# Shaping a minibinder for an Actinophytocola oxidoreductase

A methionine, with its flexible, sulfur-bearing side chain, sits on a helix at this binding site, among hydrophobic neighbours, arginines and a short strand. The target is an FAD-dependent pyridine nucleotide-disulfide oxidoreductase from Actinophytocola, possibly a single domain of it. All structures and outcomes here are computed, not measured.

Target sequence: MTTVDVEVVERLLKSEVEDPVVVLLQGQPQVIAAHEQDTEEYRGALFVASRRSLLDQLGDPRDSPPELERIAAILSDMADRLGA

Starting binder: SEVEEAKRELARLIRALAELIKEAASYNPEEYKIVAGFAQEIIEQREKKLKKLEKKEKKKKNN

Predicted structure:
């Protein structure tokens, strides 16, 4: 099973691409621009979360390691239940 | 068809996320809101992909 860890969450928050999102591709979490979901390279990838929604719901957690760990745990749990 | 398979996958996804939301609600009401928010976005993104696929198949049946 693939786990969304703090490193993935930090990449989502720090990414310079437009509208970054986390997707699962072949069970592996990746941070990409939202429009890349429509490309052949990411065919079959499963959407997990966007930076925009994370910030809207929780505010910016970058300076709080406990919040980063909490978010990673929530996203990992959701990814595991998606059955990818 | 590809559209019908996508519809079945979406239905399965909605049921799986509903179960997760029920679990979150039983543990912590504040966690429920966070999990529900992420689940809603996942469903919306999959619905957008499904609508794009439906338009392609209805208007261009060259595949």

The binder has 63 residues. Edited positions up to 27 lie in its first helix, and those from 30 onward in its second. Edits always refer to the binder, and each design is compared with the parent, the best design so far.

## 1. What does K33R + V35A + Q45H do?

Result: The ranking is about level, so the parent stays. R33 hydrogen-bonds to the backbone of target Q57, and H45 to target Q37 while still touching F47. The smaller A35 only grazes target I74, so gains and losses may cancel.

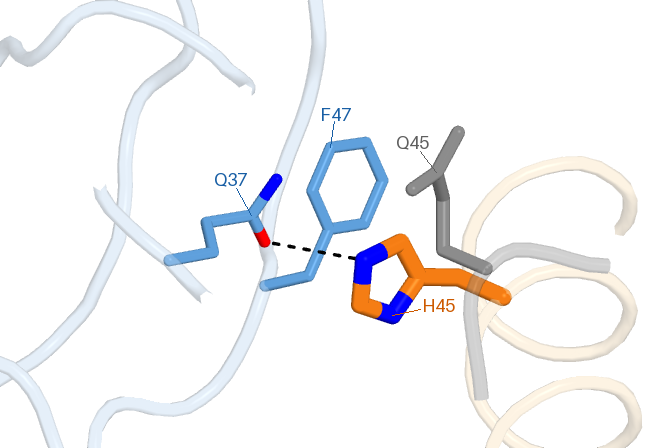
Q45H beside target Q37 and F47, with the old side chain gray, the new one orange and target residues blue, as in all close-ups. Here and below, any dashes link polar atoms that lie close in one sampled model; the description keeps to bonds found in a majority of the models.

## 2. How does L20I + G37H + Q45H fare?

Result: It ranks higher and becomes the parent. H37 supplies a side chain where glycine had none, lying against target S53 and Q57 and hydrogen-bonding to S53. H45 again bonds to target Q37, while I20 keeps target M78 and R81 but leaves D77. No single edit can claim the gain.

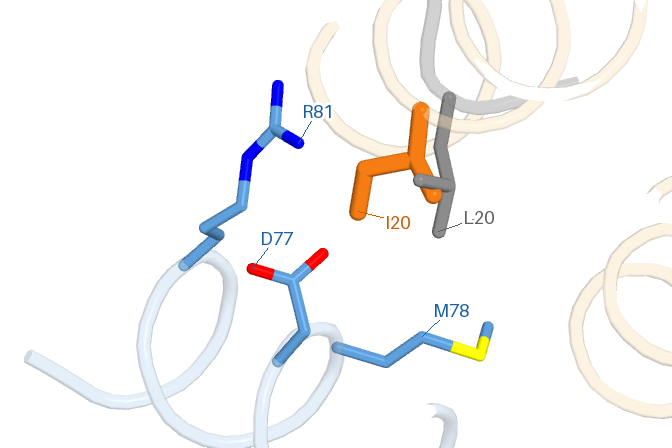
L20I with target D77, M78 and R81.

## 3. What follows from I20L + E23N?

Result: Predicted binding is weaker. L20 touches the same target residues as isoleucine, but the shorter, neutral N23 loses the salt bridge to target R81, the likelier cost.

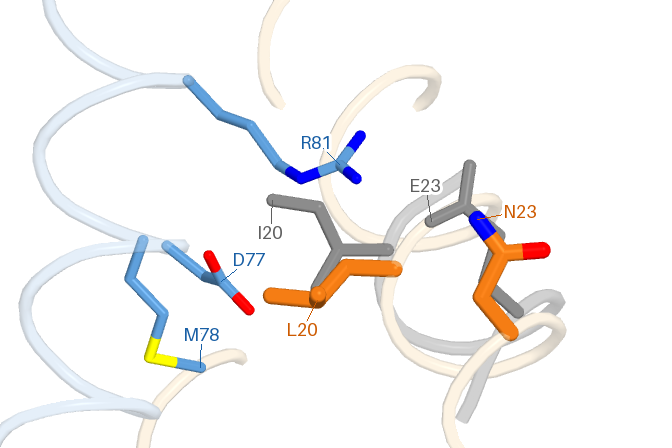
I20L + E23N with target D77, M78 and R81.

## 4. How does I20L + I34F + H37Y compare?

Result: It underperforms in silico. F34 keeps target L58 but trades R70 and I74 for Q57, and Y37 lacks histidine's hydrogen bond to target S53. The larger rings may fit less well, even though L20 regains target D77.

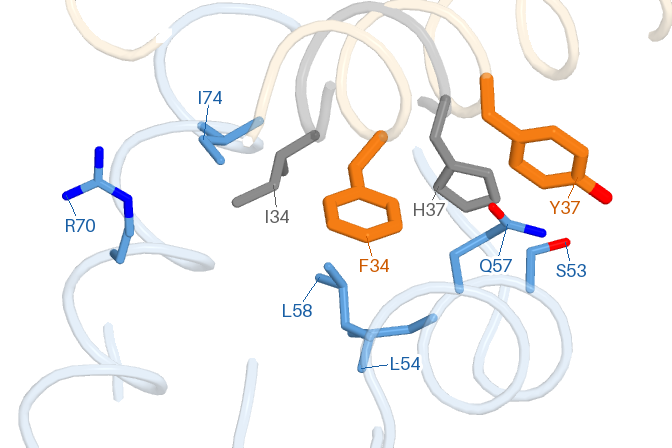
I34F + H37Y with target S53, L54, Q57, L58, R70 and I74.

## 5. What does R12H + H45F change?

Result: The pair is predicted to be harmful. H12 loses arginine's hydrogen bond to the backbone of target L82. F45 rests against target Q37 and F47, but its nonpolar ring cannot hydrogen-bond to Q37. Either loss could matter.

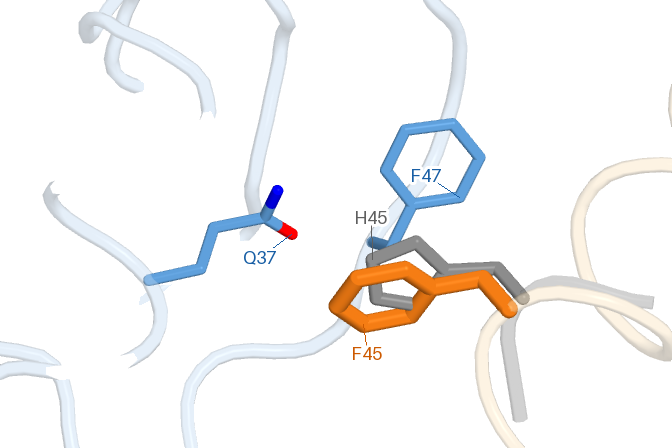
H45F with target Q37 and F47.

## 6. Where does E2D + E30P rank?

Result: It ranks lower. Position 2 has no lasting target contact with either residue. P30 drops a salt bridge to target R70, and binder H37 moves its hydrogen bond from target S53 to Q57. Proline may also disturb the local backbone.

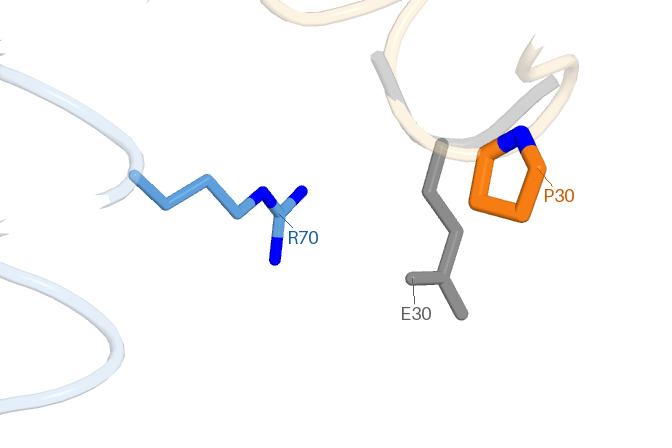
E30P with target R70.

## 7. What does A16V + I42K do?

Result: Predicted binding is stronger, and both edits carry forward. V16 leans on target R81 and L82, where alanine only brushed L82. K42 gives up isoleucine's packing with target F47 and V48, instead hydrogen-bonding to the V48 backbone and lying along M78 and L82. Lysine's greasy stem and polar tip plausibly suit this spot, though neither edit is tested alone.

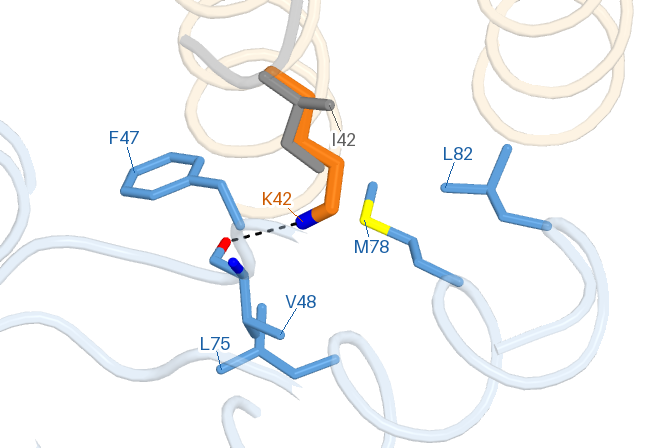
I42K with target F47, V48, L75, M78 and L82.

## 8. How does E31D + H37M + E41D fare?

Result: It ranks far lower. D31 forms a salt bridge with target R70, M37 adds target L54, and D41 keeps its hydrogen bonds to target S50 and S53 while leaving A49. These contacts hardly explain the drop, although binder R12, V16 and L17 lose contacts elsewhere.

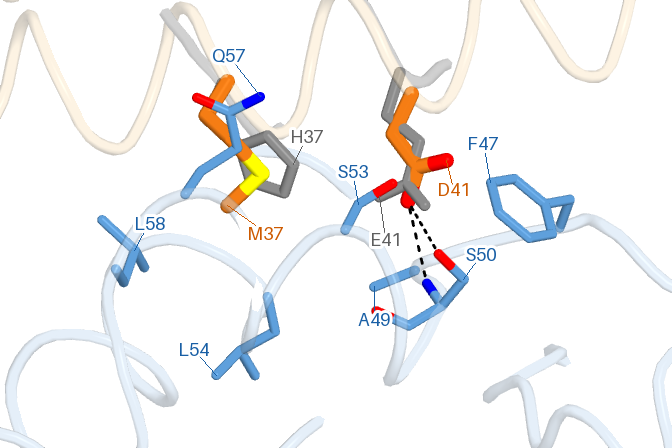
E41D + H37M with target F47, A49, S50, S53, L54, Q57 and L58.

## 9. What follows from E23Q + E31Q?

Result: Predicted binding is much weaker. Q23 reduces the salt bridge with target R81 to a hydrogen bond, and Q31 keeps target I74 but loses R70. Size hardly changes, suggesting that negative charge near these arginines matters.

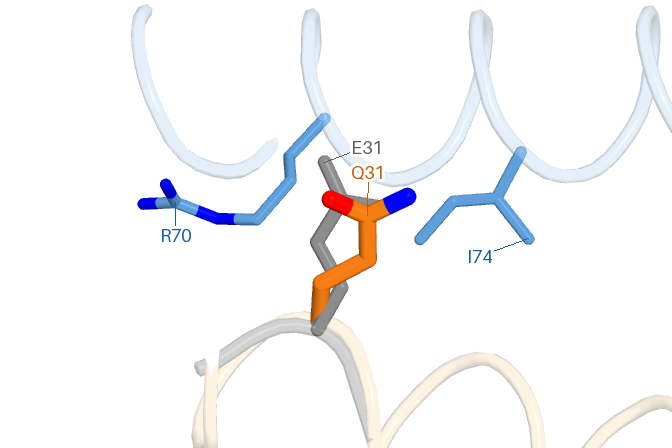
E31Q with target R70 and I74.

## 10. How does I20W + H45L compare?

Result: It underperforms badly in silico, and the binder cannot be placed reliably. Tryptophan may be too bulky for isoleucine's place against target M78 and R81, and leucine cannot hydrogen-bond to target Q37.

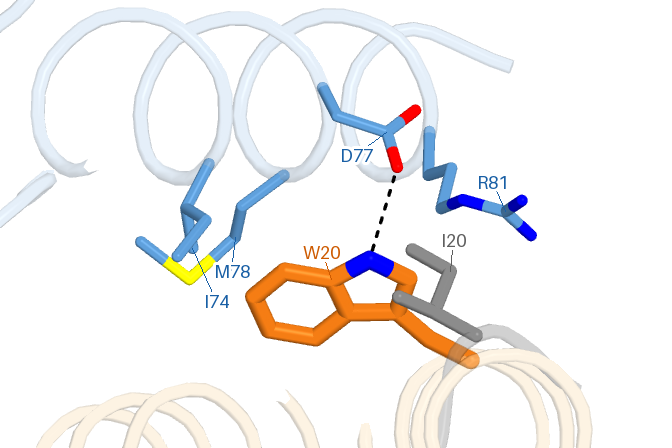
I20W with target I74, D77, M78 and R81.

## 11. What does E23D + F38Y change?

Result: The pair is predicted to be very harmful. D23 preserves the salt bridge to target R81. Binder F38 nestles among target A49, L54, L58, I71, L75 and M78, whereas Y38 loses L54 and I71. A hydroxyl probably suits this hydrophobic pocket poorly.

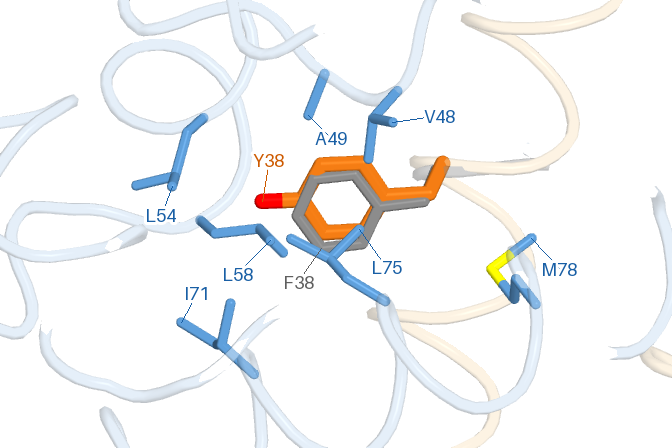
F38Y with target V48, A49, L54, L58, I71, L75 and M78.

## 12. Where does V35S + L53A rank?

Result: It falls far below the parent. Small, polar S35 only skims target I74, which valine covered, and binder E30 ends up near the like-charged target E67. Binder position 53 has no stable target contact, but losing its leucine might affect the fold.

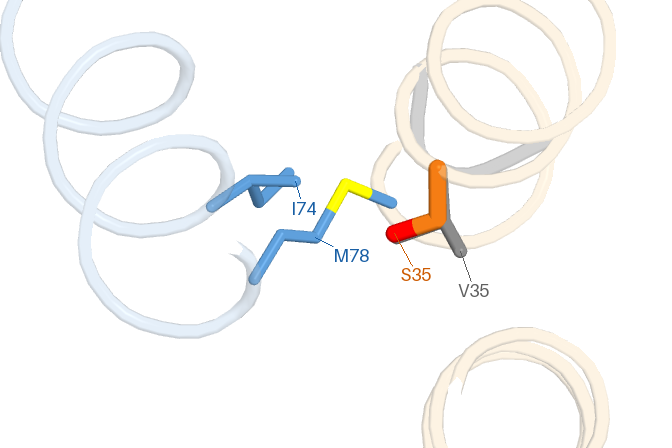
V35S with target I74 and M78.

## 13. What does V35L + F38I do?

Result: Predicted binding is far weaker, with no trustworthy placement of the binder. Branched isoleucine probably cannot fill the pocket as phenylalanine's flat ring does, and leucine may crowd target I74.

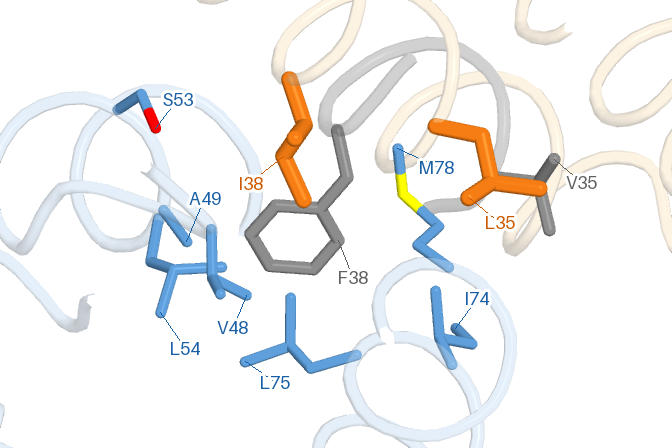
F38I + V35L with target V48, A49, S53, L54, I74, L75 and M78.

## 14. How does I21V + E30D fare?

Result: It outperforms the parent in silico and replaces it. Position 21 makes no lasting target contact before or after, and the shorter D30 gives up the salt bridge to target R70. The contacts do not explain the gain, but that bridge appears dispensable.

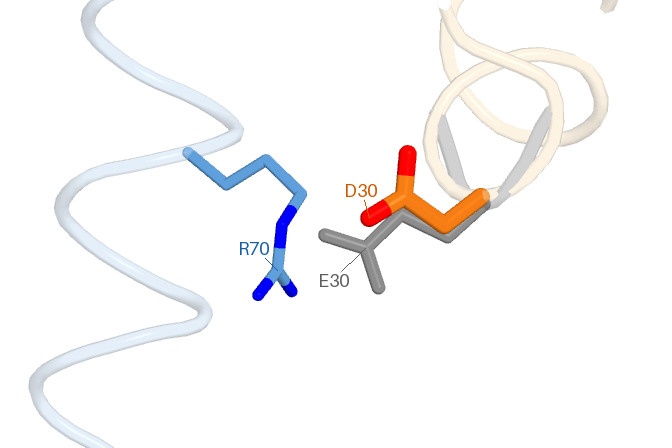
E30D with target R70.

## 15. What follows from E41G + K42N?

Result: The design ranks much lower. Glycine removes E41's hydrogen bonds to target S50 and S53 and most of its packing, and may loosen the helix. N42 bonds to the backbone of target F47 instead of V48, and no longer reaches M78 or L82.

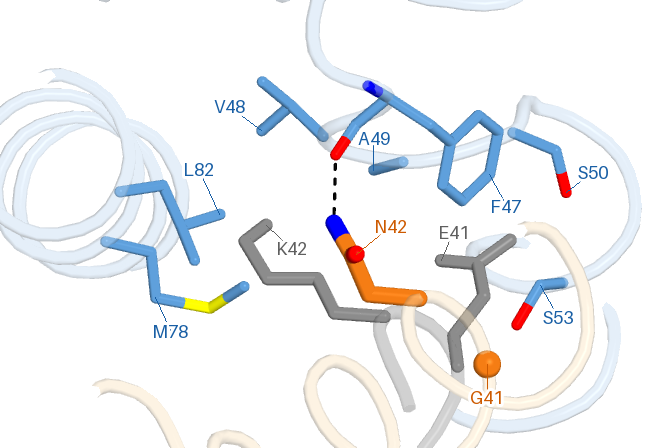
K42N + E41G with target F47, V48, A49, S50, S53, M78 and L82.

## 16. How does Y27L + E31L + K59A compare?

Result: Predicted binding is weaker. Positions 27 and 59 make no lasting target contact. L31 keeps target I74 but loses R70, as glutamine did, again suggesting a preference for glutamate. A new salt bridge from binder E19 to target R81 does not rescue the design.

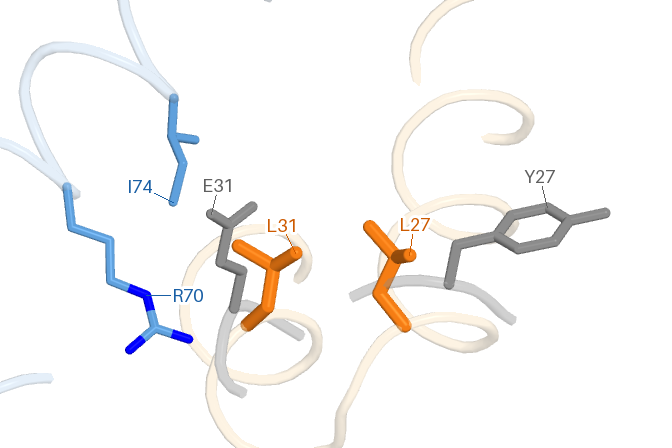
E31L + Y27L with target R70 and I74.

## 17. What does Y27L + E41D + K42I change?

Result: The combination is predicted to be harmful. L27 stays out of contact, and this time the shorter D41 loses its hydrogen bonds to target S50 and S53. I42 touches target F47 and V48 but cannot offer lysine's hydrogen bond. Both losses plausibly contribute.

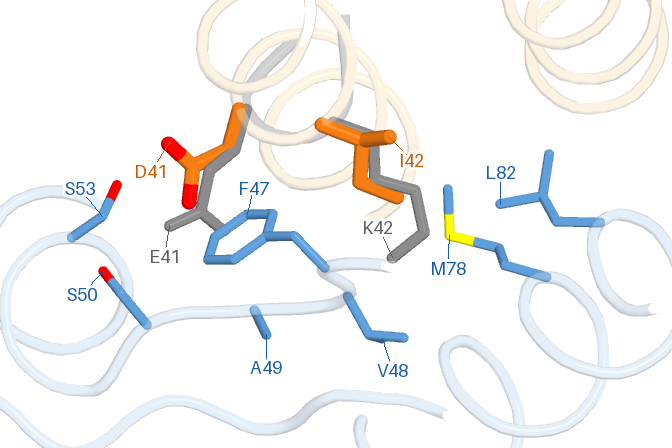
E41D + K42I with target F47, V48, A49, S50, S53, M78 and L82.

## 18. Where does E19P + F38Y + E41K rank?

Result: It ranks far lower, and its binding position is uncertain. Proline may kink the first helix, tyrosine brings a hydroxyl to the hydrophobic pocket, and lysine cannot accept hydrogen bonds from target S50 and S53. Any of these could be responsible.

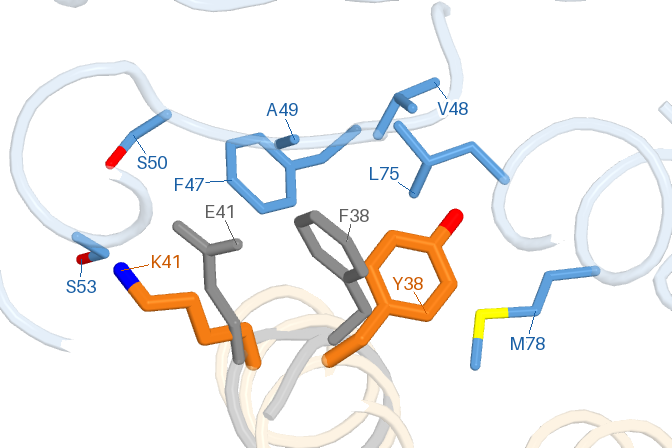
F38Y + E41K, overlaid on the parent's pose, with target F47, V48, A49, S50, S53, L75 and M78.

## 19. What does R12H + K42I + H45N do?

Result: Predicted binding is much weaker. N45 preserves histidine's contacts with target Q37 and F47. However, H12 and I42 lose the hydrogen bonds to the backbones of target L82 and V48, and I42 also leaves M78. Those losses are the likelier causes.

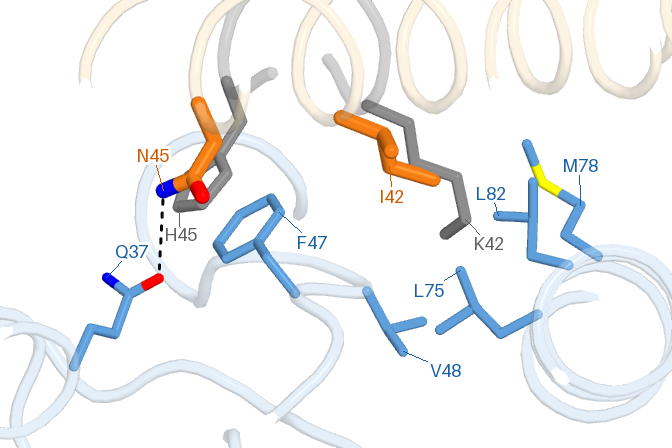
K42I + H45N with target Q37, F47, V48, L75, M78 and L82.

## The final design

Design 14 is the best overall, carrying A16V + L20I + I21V + E30D + G37H + I42K + Q45H. It ranks far higher than the start, and its interface is predicted with confidence.

Final binder: SEVEEAKRELARLIRVLAEIVKEAASYNPDEYKIVAHFAQEKIEHREKKLKKLEKKEKKKKNN

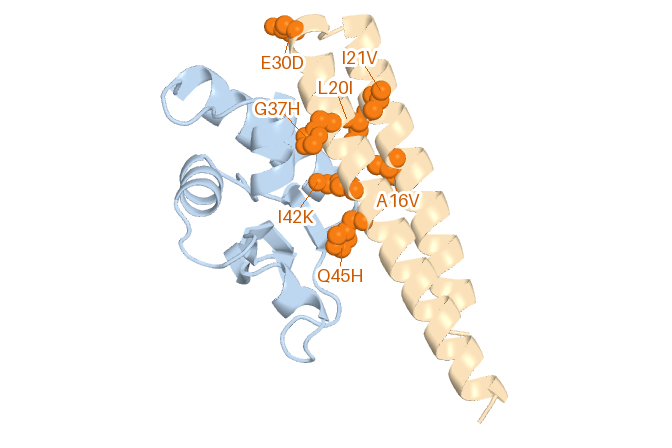
The final complex, with the target pale blue, the binder pale orange and side chains that differ from the start as orange spheres.

## What this target wants

Every design combines edits, so preferences at single positions are inferences. The predictions favor a hydrophobic centre, with binder F38 in the pocket lined by target L54, L58, I71, L75 and M78. Around it, modest aliphatic side chains at binder V16, I20, I34 and V35 cover target L58, I74, M78 and L82.

At the rim, they favor long polar side chains: binder E41 for target S50 and S53, K42 for the V48 backbone, and R12 for the L82 backbone. Binder glutamates 23 and 31 suit target R81 and R70, while histidines 37 and 45 sit against target Q57 and F47, respectively.

The predictions argue against tyrosine or isoleucine at binder position 38, tryptophan at 20, serine at 35, proline in the helices, shorter side chains at 41 or 42, and removing the charge at 23 or 31. A salt bridge alone is a poor guide, since the top-ranked design gives one up.